# Nanobody variants against holo-ACP synthase

The target was holo-ACP synthase from *Paenibacillus*.

Target sequence: MIGVGTDIVNFSHLRAITLVQEDPFIQKTYTPNEIAQAISRPEPFYYYVTRFAGKEAVFKSLAISGEGVSLKEIEILNDAEGRPNVILHGEIAKRVLQSSCAQVKISLSYDTDYAVAFAIAADGRSI

Starting nanobody, numbered sequentially rather than by an antibody scheme: EVQLVESGGGLVQAGGSLRLSCVASGISDGLDYMAWYRQPPGNERDWVATIVRSFTLYADSVKGRFTVSRDNAKNTLYLQMNSLEPEDTATYYCWDYKYAIWGQGTLVTVSS

All structures and outcomes here were computed predictions, and none was tested by experiment.

## F55→G/Y58→K

In CDR2, F55 rested against target E56, F59 and L71, while Y58 grazed target K28. Relative to the starting design, the variant was predicted to bind far worse. It could not be placed reliably on the target. Removing the ring at 55 or adding a positive charge near target K28 may have been responsible.

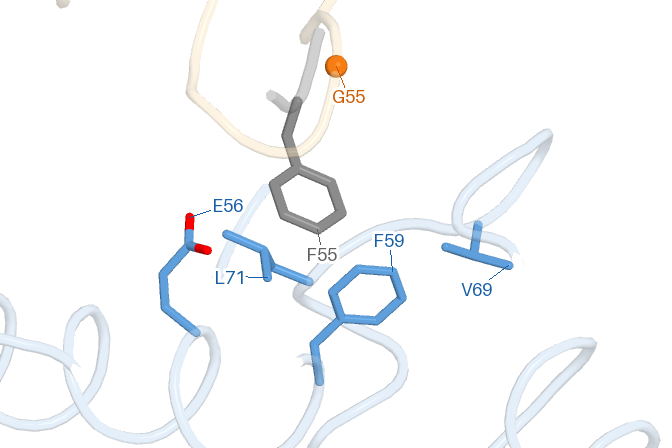
F55→G overlaid on the earlier pose, with the old side chain gray, the new one orange, and target E56, F59, V69 and L71 blue. Here and below, any dashes link polar atoms that lie close in one sampled model; the discussion ignores those that don't recur across predictions.

## F55→S/Y58→P

These edits replaced the same rings, beside target L71 and K28, with serine and proline. The modelled grip was looser than before. S55 found no lasting partner, and P58 only brushed target K28. Serine was probably too short to replace the ring's contacts, and proline may have strained the backbone.

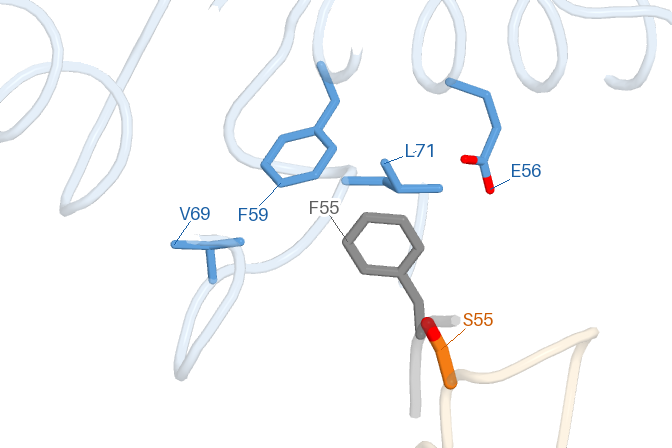
F55→S beside target E56, F59, V69 and L71.

## R53→H/F55→T

CDR2 residue R53 formed a salt bridge with target D7, hydrogen-bonded to the backbone of target I8 and lay against target F52. F55 covered the patch around target F59. The variant behaved in prediction as a severely compromised binder, with no dependable pose. Shorter and mostly neutral, histidine was unlikely to reproduce arginine's bonds, although threonine may have shared the blame.

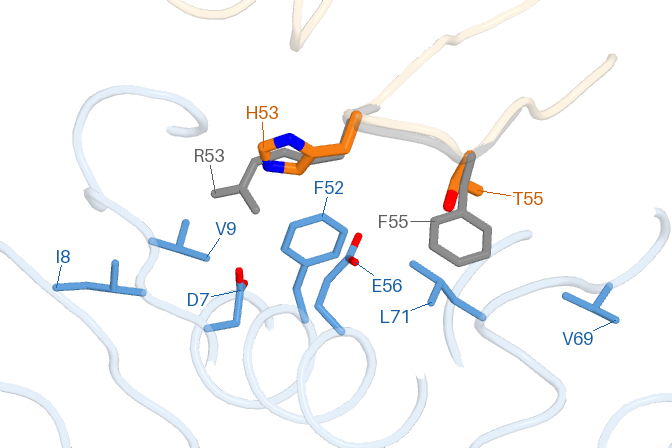
R53→H/F55→T overlaid on the earlier pose, with target D7, I8, V9, F52, E56, V69 and L71.

## S54→R/Y58→F

In CDR2, S54 had no regular contact, and Y58 just reached target K28. Per the model, the pair probably boosted affinity, and it became the working design. R54 formed a salt bridge with target E56 and leaned on target F59, while F58 stayed at the margin. The new contacts were the likely benefit, apparently outweighing the like charge of nearby target K60.

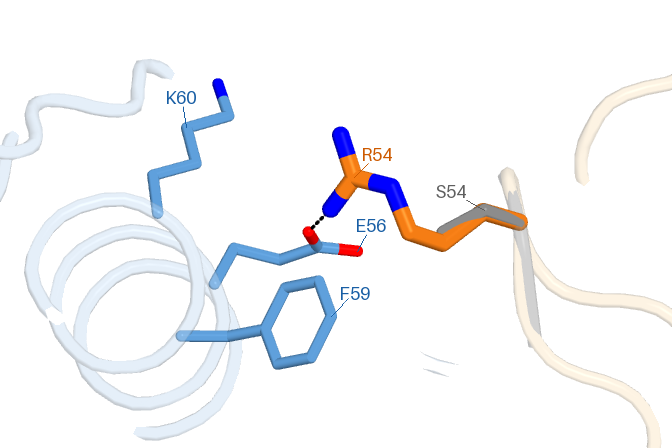
S54→R beside target E56, F59 and K60.

## Y33→F/V52→A/F58→W

Y33 in CDR1 touched target H13 and L14. In CDR2, V52 met target F25 and F52, and F58 skimmed target K28. The variant was predicted to bind better than the working design, and all three edits were carried forward.

F33 now also reached target F52, A52 kept valine's partners, and the W58 backbone hydrogen-bonded to target K28. Binder D29 gained a hydrogen bond to target H13, and binder Y97 gained contact with target L14 and a backbone hydrogen bond to target R15. Trimming positions 33 and 52 may have let the loops settle closer, but no edit was tested alone.

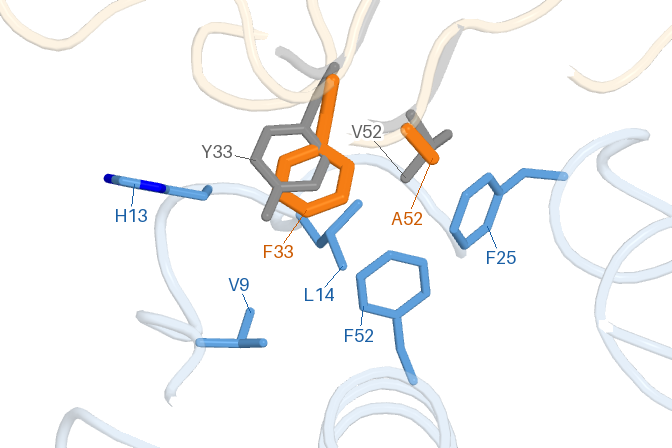
Y33→F/V52→A among target V9, H13, L14, F25 and F52.

## R53→Y/Y97→Q/Y99→R

R53 paired with target D7. In CDR3, Y97 nestled among target L14, A16, I17 and F25, hydrogen-bonding to target D23 and the backbone of target R15 and A16. Y99 had no stable partner. The computed grip was much looser, and no reliable pose emerged. Losing both a salt bridge and a well-embedded ring was a plausible cause.

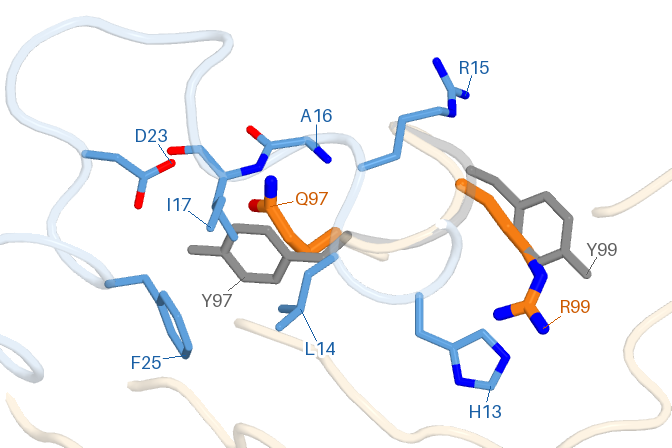
Y97→Q/Y99→R overlaid on the earlier pose, with target H13 to I17, D23 and F25.

## T50→V/R54→I/Y97→V

CDR2 residue T50 touched target F25, R54 paired with target E56, and Y97 filled the site around target I17. The variant was modelled as a much poorer binder, and its position was uncertain. The branched aliphatic replacements could supply neither R54's charge nor Y97's ring and hydroxyl, which probably mattered.

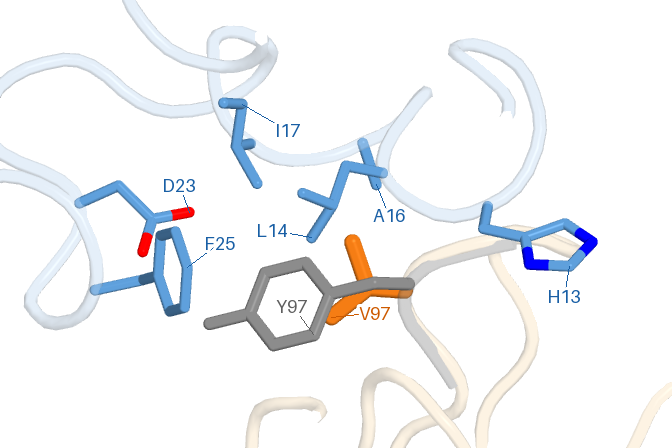
Y97→V overlaid on the earlier pose, with target H13, L14, A16, I17, D23 and F25.

## A52→S/Y97→L/Y99→R

A52 sat against target F25 and F52, Y97 bonded to target D23 amid nonpolar contacts, and Y99 was unengaged. Per the model, the edits probably lowered affinity sharply. No trustworthy complex resulted. Leucine's hydrophobicity may have been no substitute for tyrosine, though a polar serine beside aromatic rings, or the added arginine, could also have hurt.

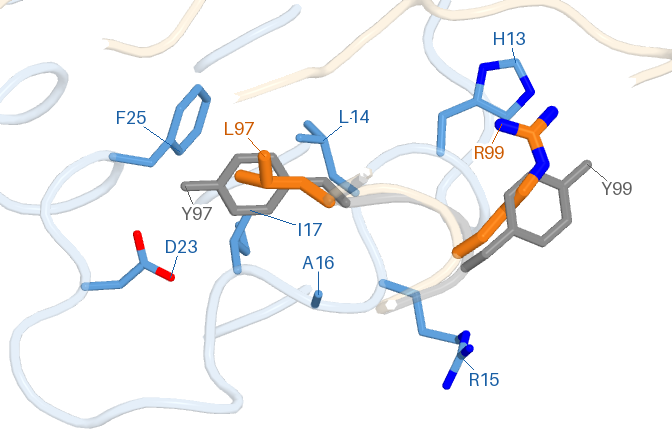
Y97→L/Y99→R overlaid on the earlier pose, with target H13 to I17, D23 and F25.

## D32→Q/F33→R/L57→P

In CDR1, D32 grazed target H13, and F33 met target H13, L14 and F52. L57 in CDR2 lay on target F25 and K28. Relative to the working design, predicted binding was far worse, with no convincing placement. A charge on a largely nonpolar patch and a proline constraining CDR2 were both plausible causes.

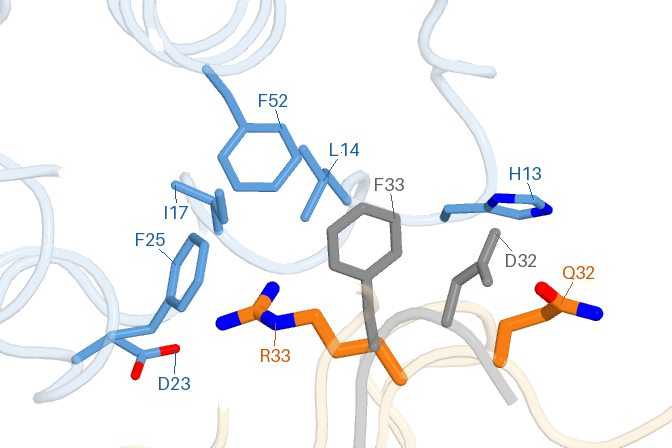
D32→Q/F33→R with target H13, L14, I17, D23, F25 and F52.

## F33→D/Y97→R

F33 and Y97 both touched target L14, extending to target F52 and F25 respectively. The variant's expected grip was far looser than before, and its contacts could not be assigned. Exchanging both rings for charged groups probably left this hydrophobic surface without a suitable partner.

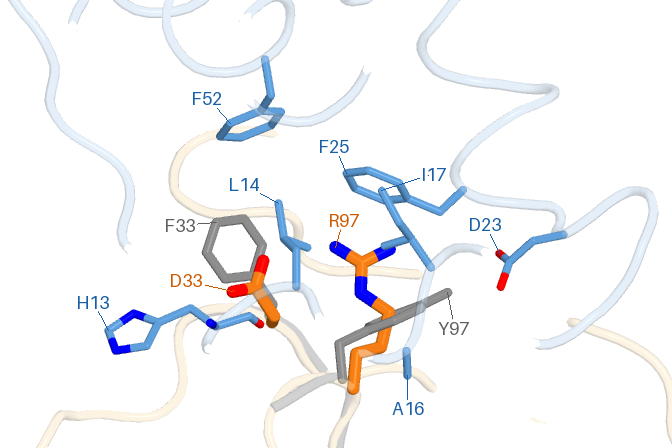
F33→D/Y97→R overlaid on the earlier pose, with target H13, L14, A16, I17, D23, F25 and F52.

## F33→W/T50→L/R54→Y

F33 contacted target H13, L14 and F52, T50 touched target F25, and R54 bridged to target E56. In the model, the variant behaved as a badly weakened binder. W33 traded target H13 for target F25, which L50 also touched, while Y54 only grazed target E56. Binder A52 lost its packing and binder D29 its hydrogen bond. Crowding around target F25 may have compounded the missing salt bridge.

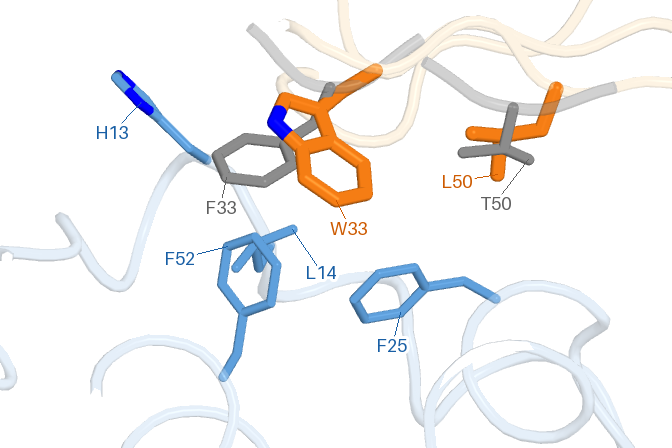
F33→W/T50→L beside target H13, L14, F25 and F52.

## F33→Y/R53→L

F33 lay against target H13, L14 and F52, and R53 held target D7 and I8. The pair was predicted to reduce affinity greatly. Y33 kept the same partners, but L53 retained only target F52. Hydrogen bonds from binder D29 to target H13 and binder Y97 to target R15 also disappeared. Since earlier designs had accommodated Y33, losing arginine was the likelier cause.

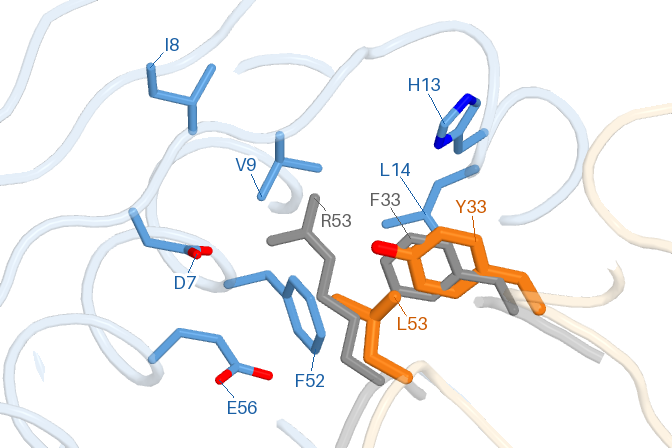
F33→Y/R53→L with target D7, I8, V9, H13, L14, F52 and E56.

## R53→H/R54→Y/A100→M

The arginines paired with target D7 and E56, while A100 in CDR3 lightly touched target A16 and L19. The variant was expected to bind far worse than the working design and had no well-defined pose. Removing the positive charges facing those acids was the simplest explanation, leaving methionine's role unknown.

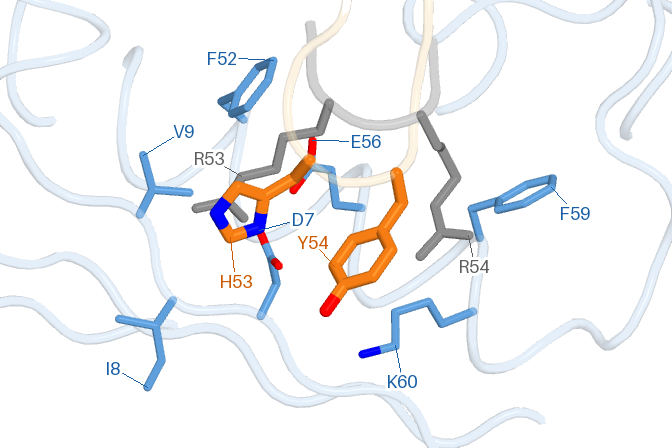
R53→H/R54→Y with target D7, I8, V9, F52, E56, F59 and K60.

## D29→N/F55→E

D29 in CDR1 hydrogen-bonded to target H13, and F55 rested on target E56, F59 and L71. The predicted grip was tighter than before, making this the working design.

E55 still touched target L71 and hydrogen-bonded to its backbone and to target S70, whereas N29 had no lasting contact. Binder F33, W95 and Y97 gained packing against target F25, V20 and D23 respectively. In exchange, binder R54 left target F59, and binder W58 and D60 lost their bonds to target K28. Glutamate may have reached polar groups on the target loop that glycine, serine and threonine could not, although its effect was not separated from that of D29→N.

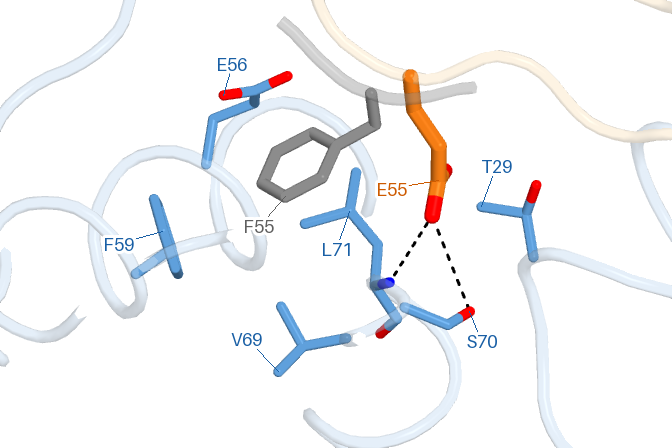
F55→E beside target T29, E56, F59, V69, S70 and L71.

## N29→E/K98→N

N29 lacked a regular partner, and K98 in CDR3 leaned on target H13. The variant behaved in prediction as roughly equivalent to the working design and was not kept. Both new residues touched target H13, and N98 added hydrogen bonds to target R15. These extra contacts brought no evident benefit, perhaps because they merely replaced bonds to water.

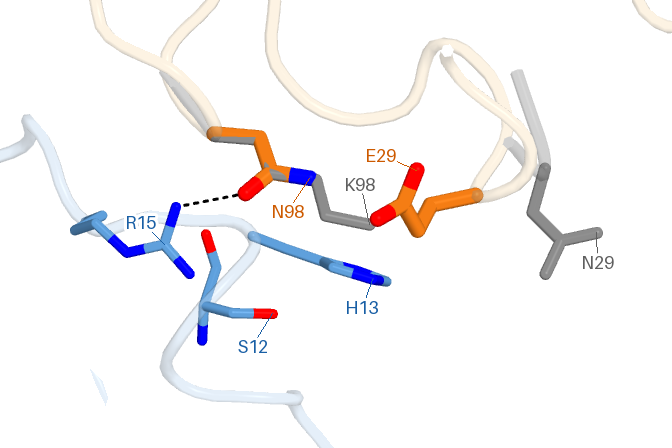
N29→E/K98→N beside target S12, H13 and R15.

## F33→M/T50→I/Y99→D

F33 spanned target H13, L14, F25 and F52, T50 met target F25, and Y99 made no persistent contact. Per the model, the edits probably lowered affinity. M33 kept only target L14 and F25, I50 added target P24, and D99 made a backbone hydrogen bond with target R15. The CDR2 arginines gained packing, but binder A52 left target F52, and binder R53 and E55 lost their bonds to the target backbone. Reshaping the nonpolar cluster may have shifted CDR2.

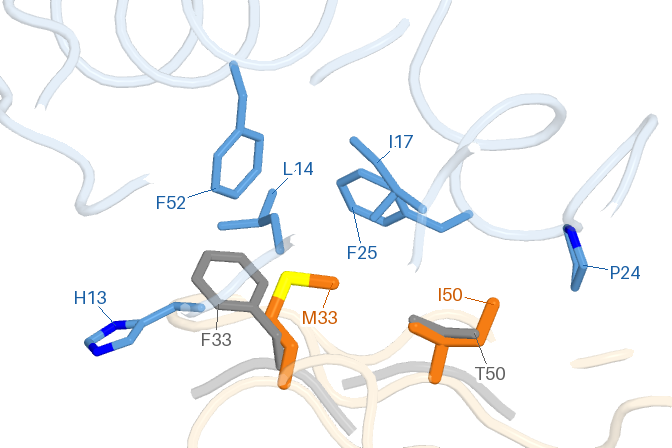
F33→M/T50→I among target H13, L14, I17, P24, F25 and F52.

## E55→F/K98→N

E55 bonded to target S70 and L71, and K98 touched target H13. Relative to the working design, the variant was predicted to bind worse. F55 recovered its original contacts, N98 again bonded to target R15, and the bonds to target K28 returned. However, binder F33 and T50 lost target F25, and binder W95 lost target V20. Because K98→N had appeared in a neutral variant, the result pointed to glutamate as the better fit at 55.

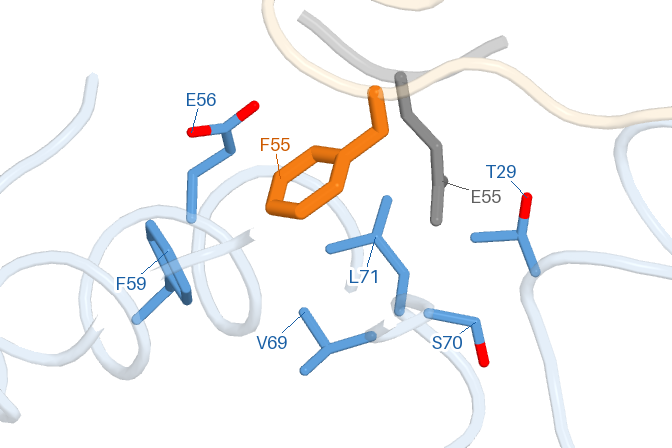
E55→F beside target T29, E56, F59, V69, S70 and L71.

## F33→A/L57→V

F33 sat among target H13, L14, F25 and F52, and L57 covered target F25 and K28. The modelled grip was much looser than before. V57 kept leucine's partners, but A33 scarcely reached target H13 and L14. Binder A52, W95 and Y97 also lost some packing, despite gains elsewhere. The gap left by the ring was the likely cause.

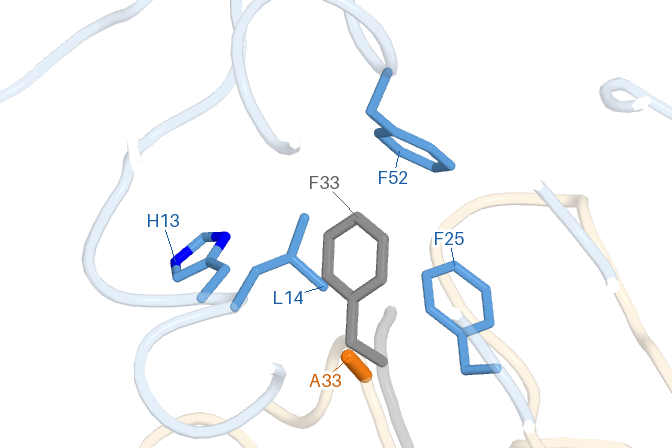
F33→A beside target H13, L14, F25 and F52.

## Final design: D29→N/Y33→F/V52→A/S54→R/F55→E/Y58→W

The best design overall was the one reached with D29→N/F55→E. It was predicted to bind far better than the starting nanobody, and its interface was modelled with confidence.

Final sequence: EVQLVESGGGLVQAGGSLRLSCVASGISNGLDFMAWYRQPPGNERDWVATIARRETLWADSVKGRFTVSRDNAKNTLYLQMNSLEPEDTATYYCWDYKYAIWGQGTLVTVSS

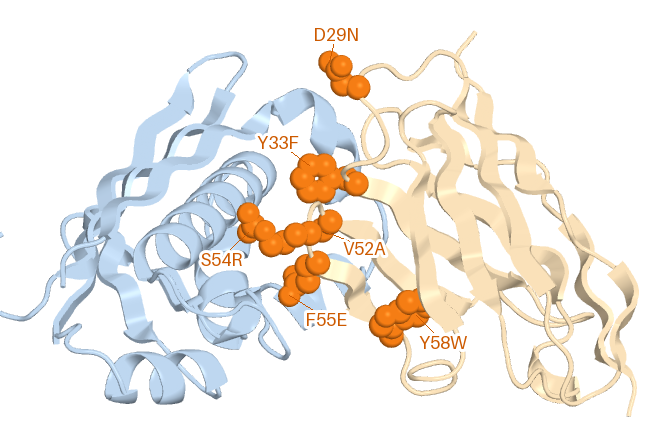
The final complex, with the target pale blue, the binder pale orange and side chains that differ from the start as orange spheres.

## What the predictions favored

Edits always came in groups, so preferences at single positions were inferred. The predictions favored aromatic rings against the hydrophobic surface around target L14, I17, F25 and F52. That meant phenylalanine at binder position 33 and, at 97, a tyrosine that also hydrogen-bonded to target D23. Small residues at binder positions 50 and 52 fitted alongside, supported by binder W47, L57 and W95.

In CDR2, they favored long polar side chains: arginine at 53 for target D7 and I8, arginine at 54 for target E56, and glutamate at 55 for target S70 and L71. Binder positions 29 and 98 appeared more tolerant.

The changes to avoid, on these predictions, were removing either arginine, replacing Y97, putting a short side chain at 55, or making position 33 charged, tiny, flexible or oversized. Proline at 57 or 58 and extra bulk at 50 appeared only in variants expected to bind more weakly.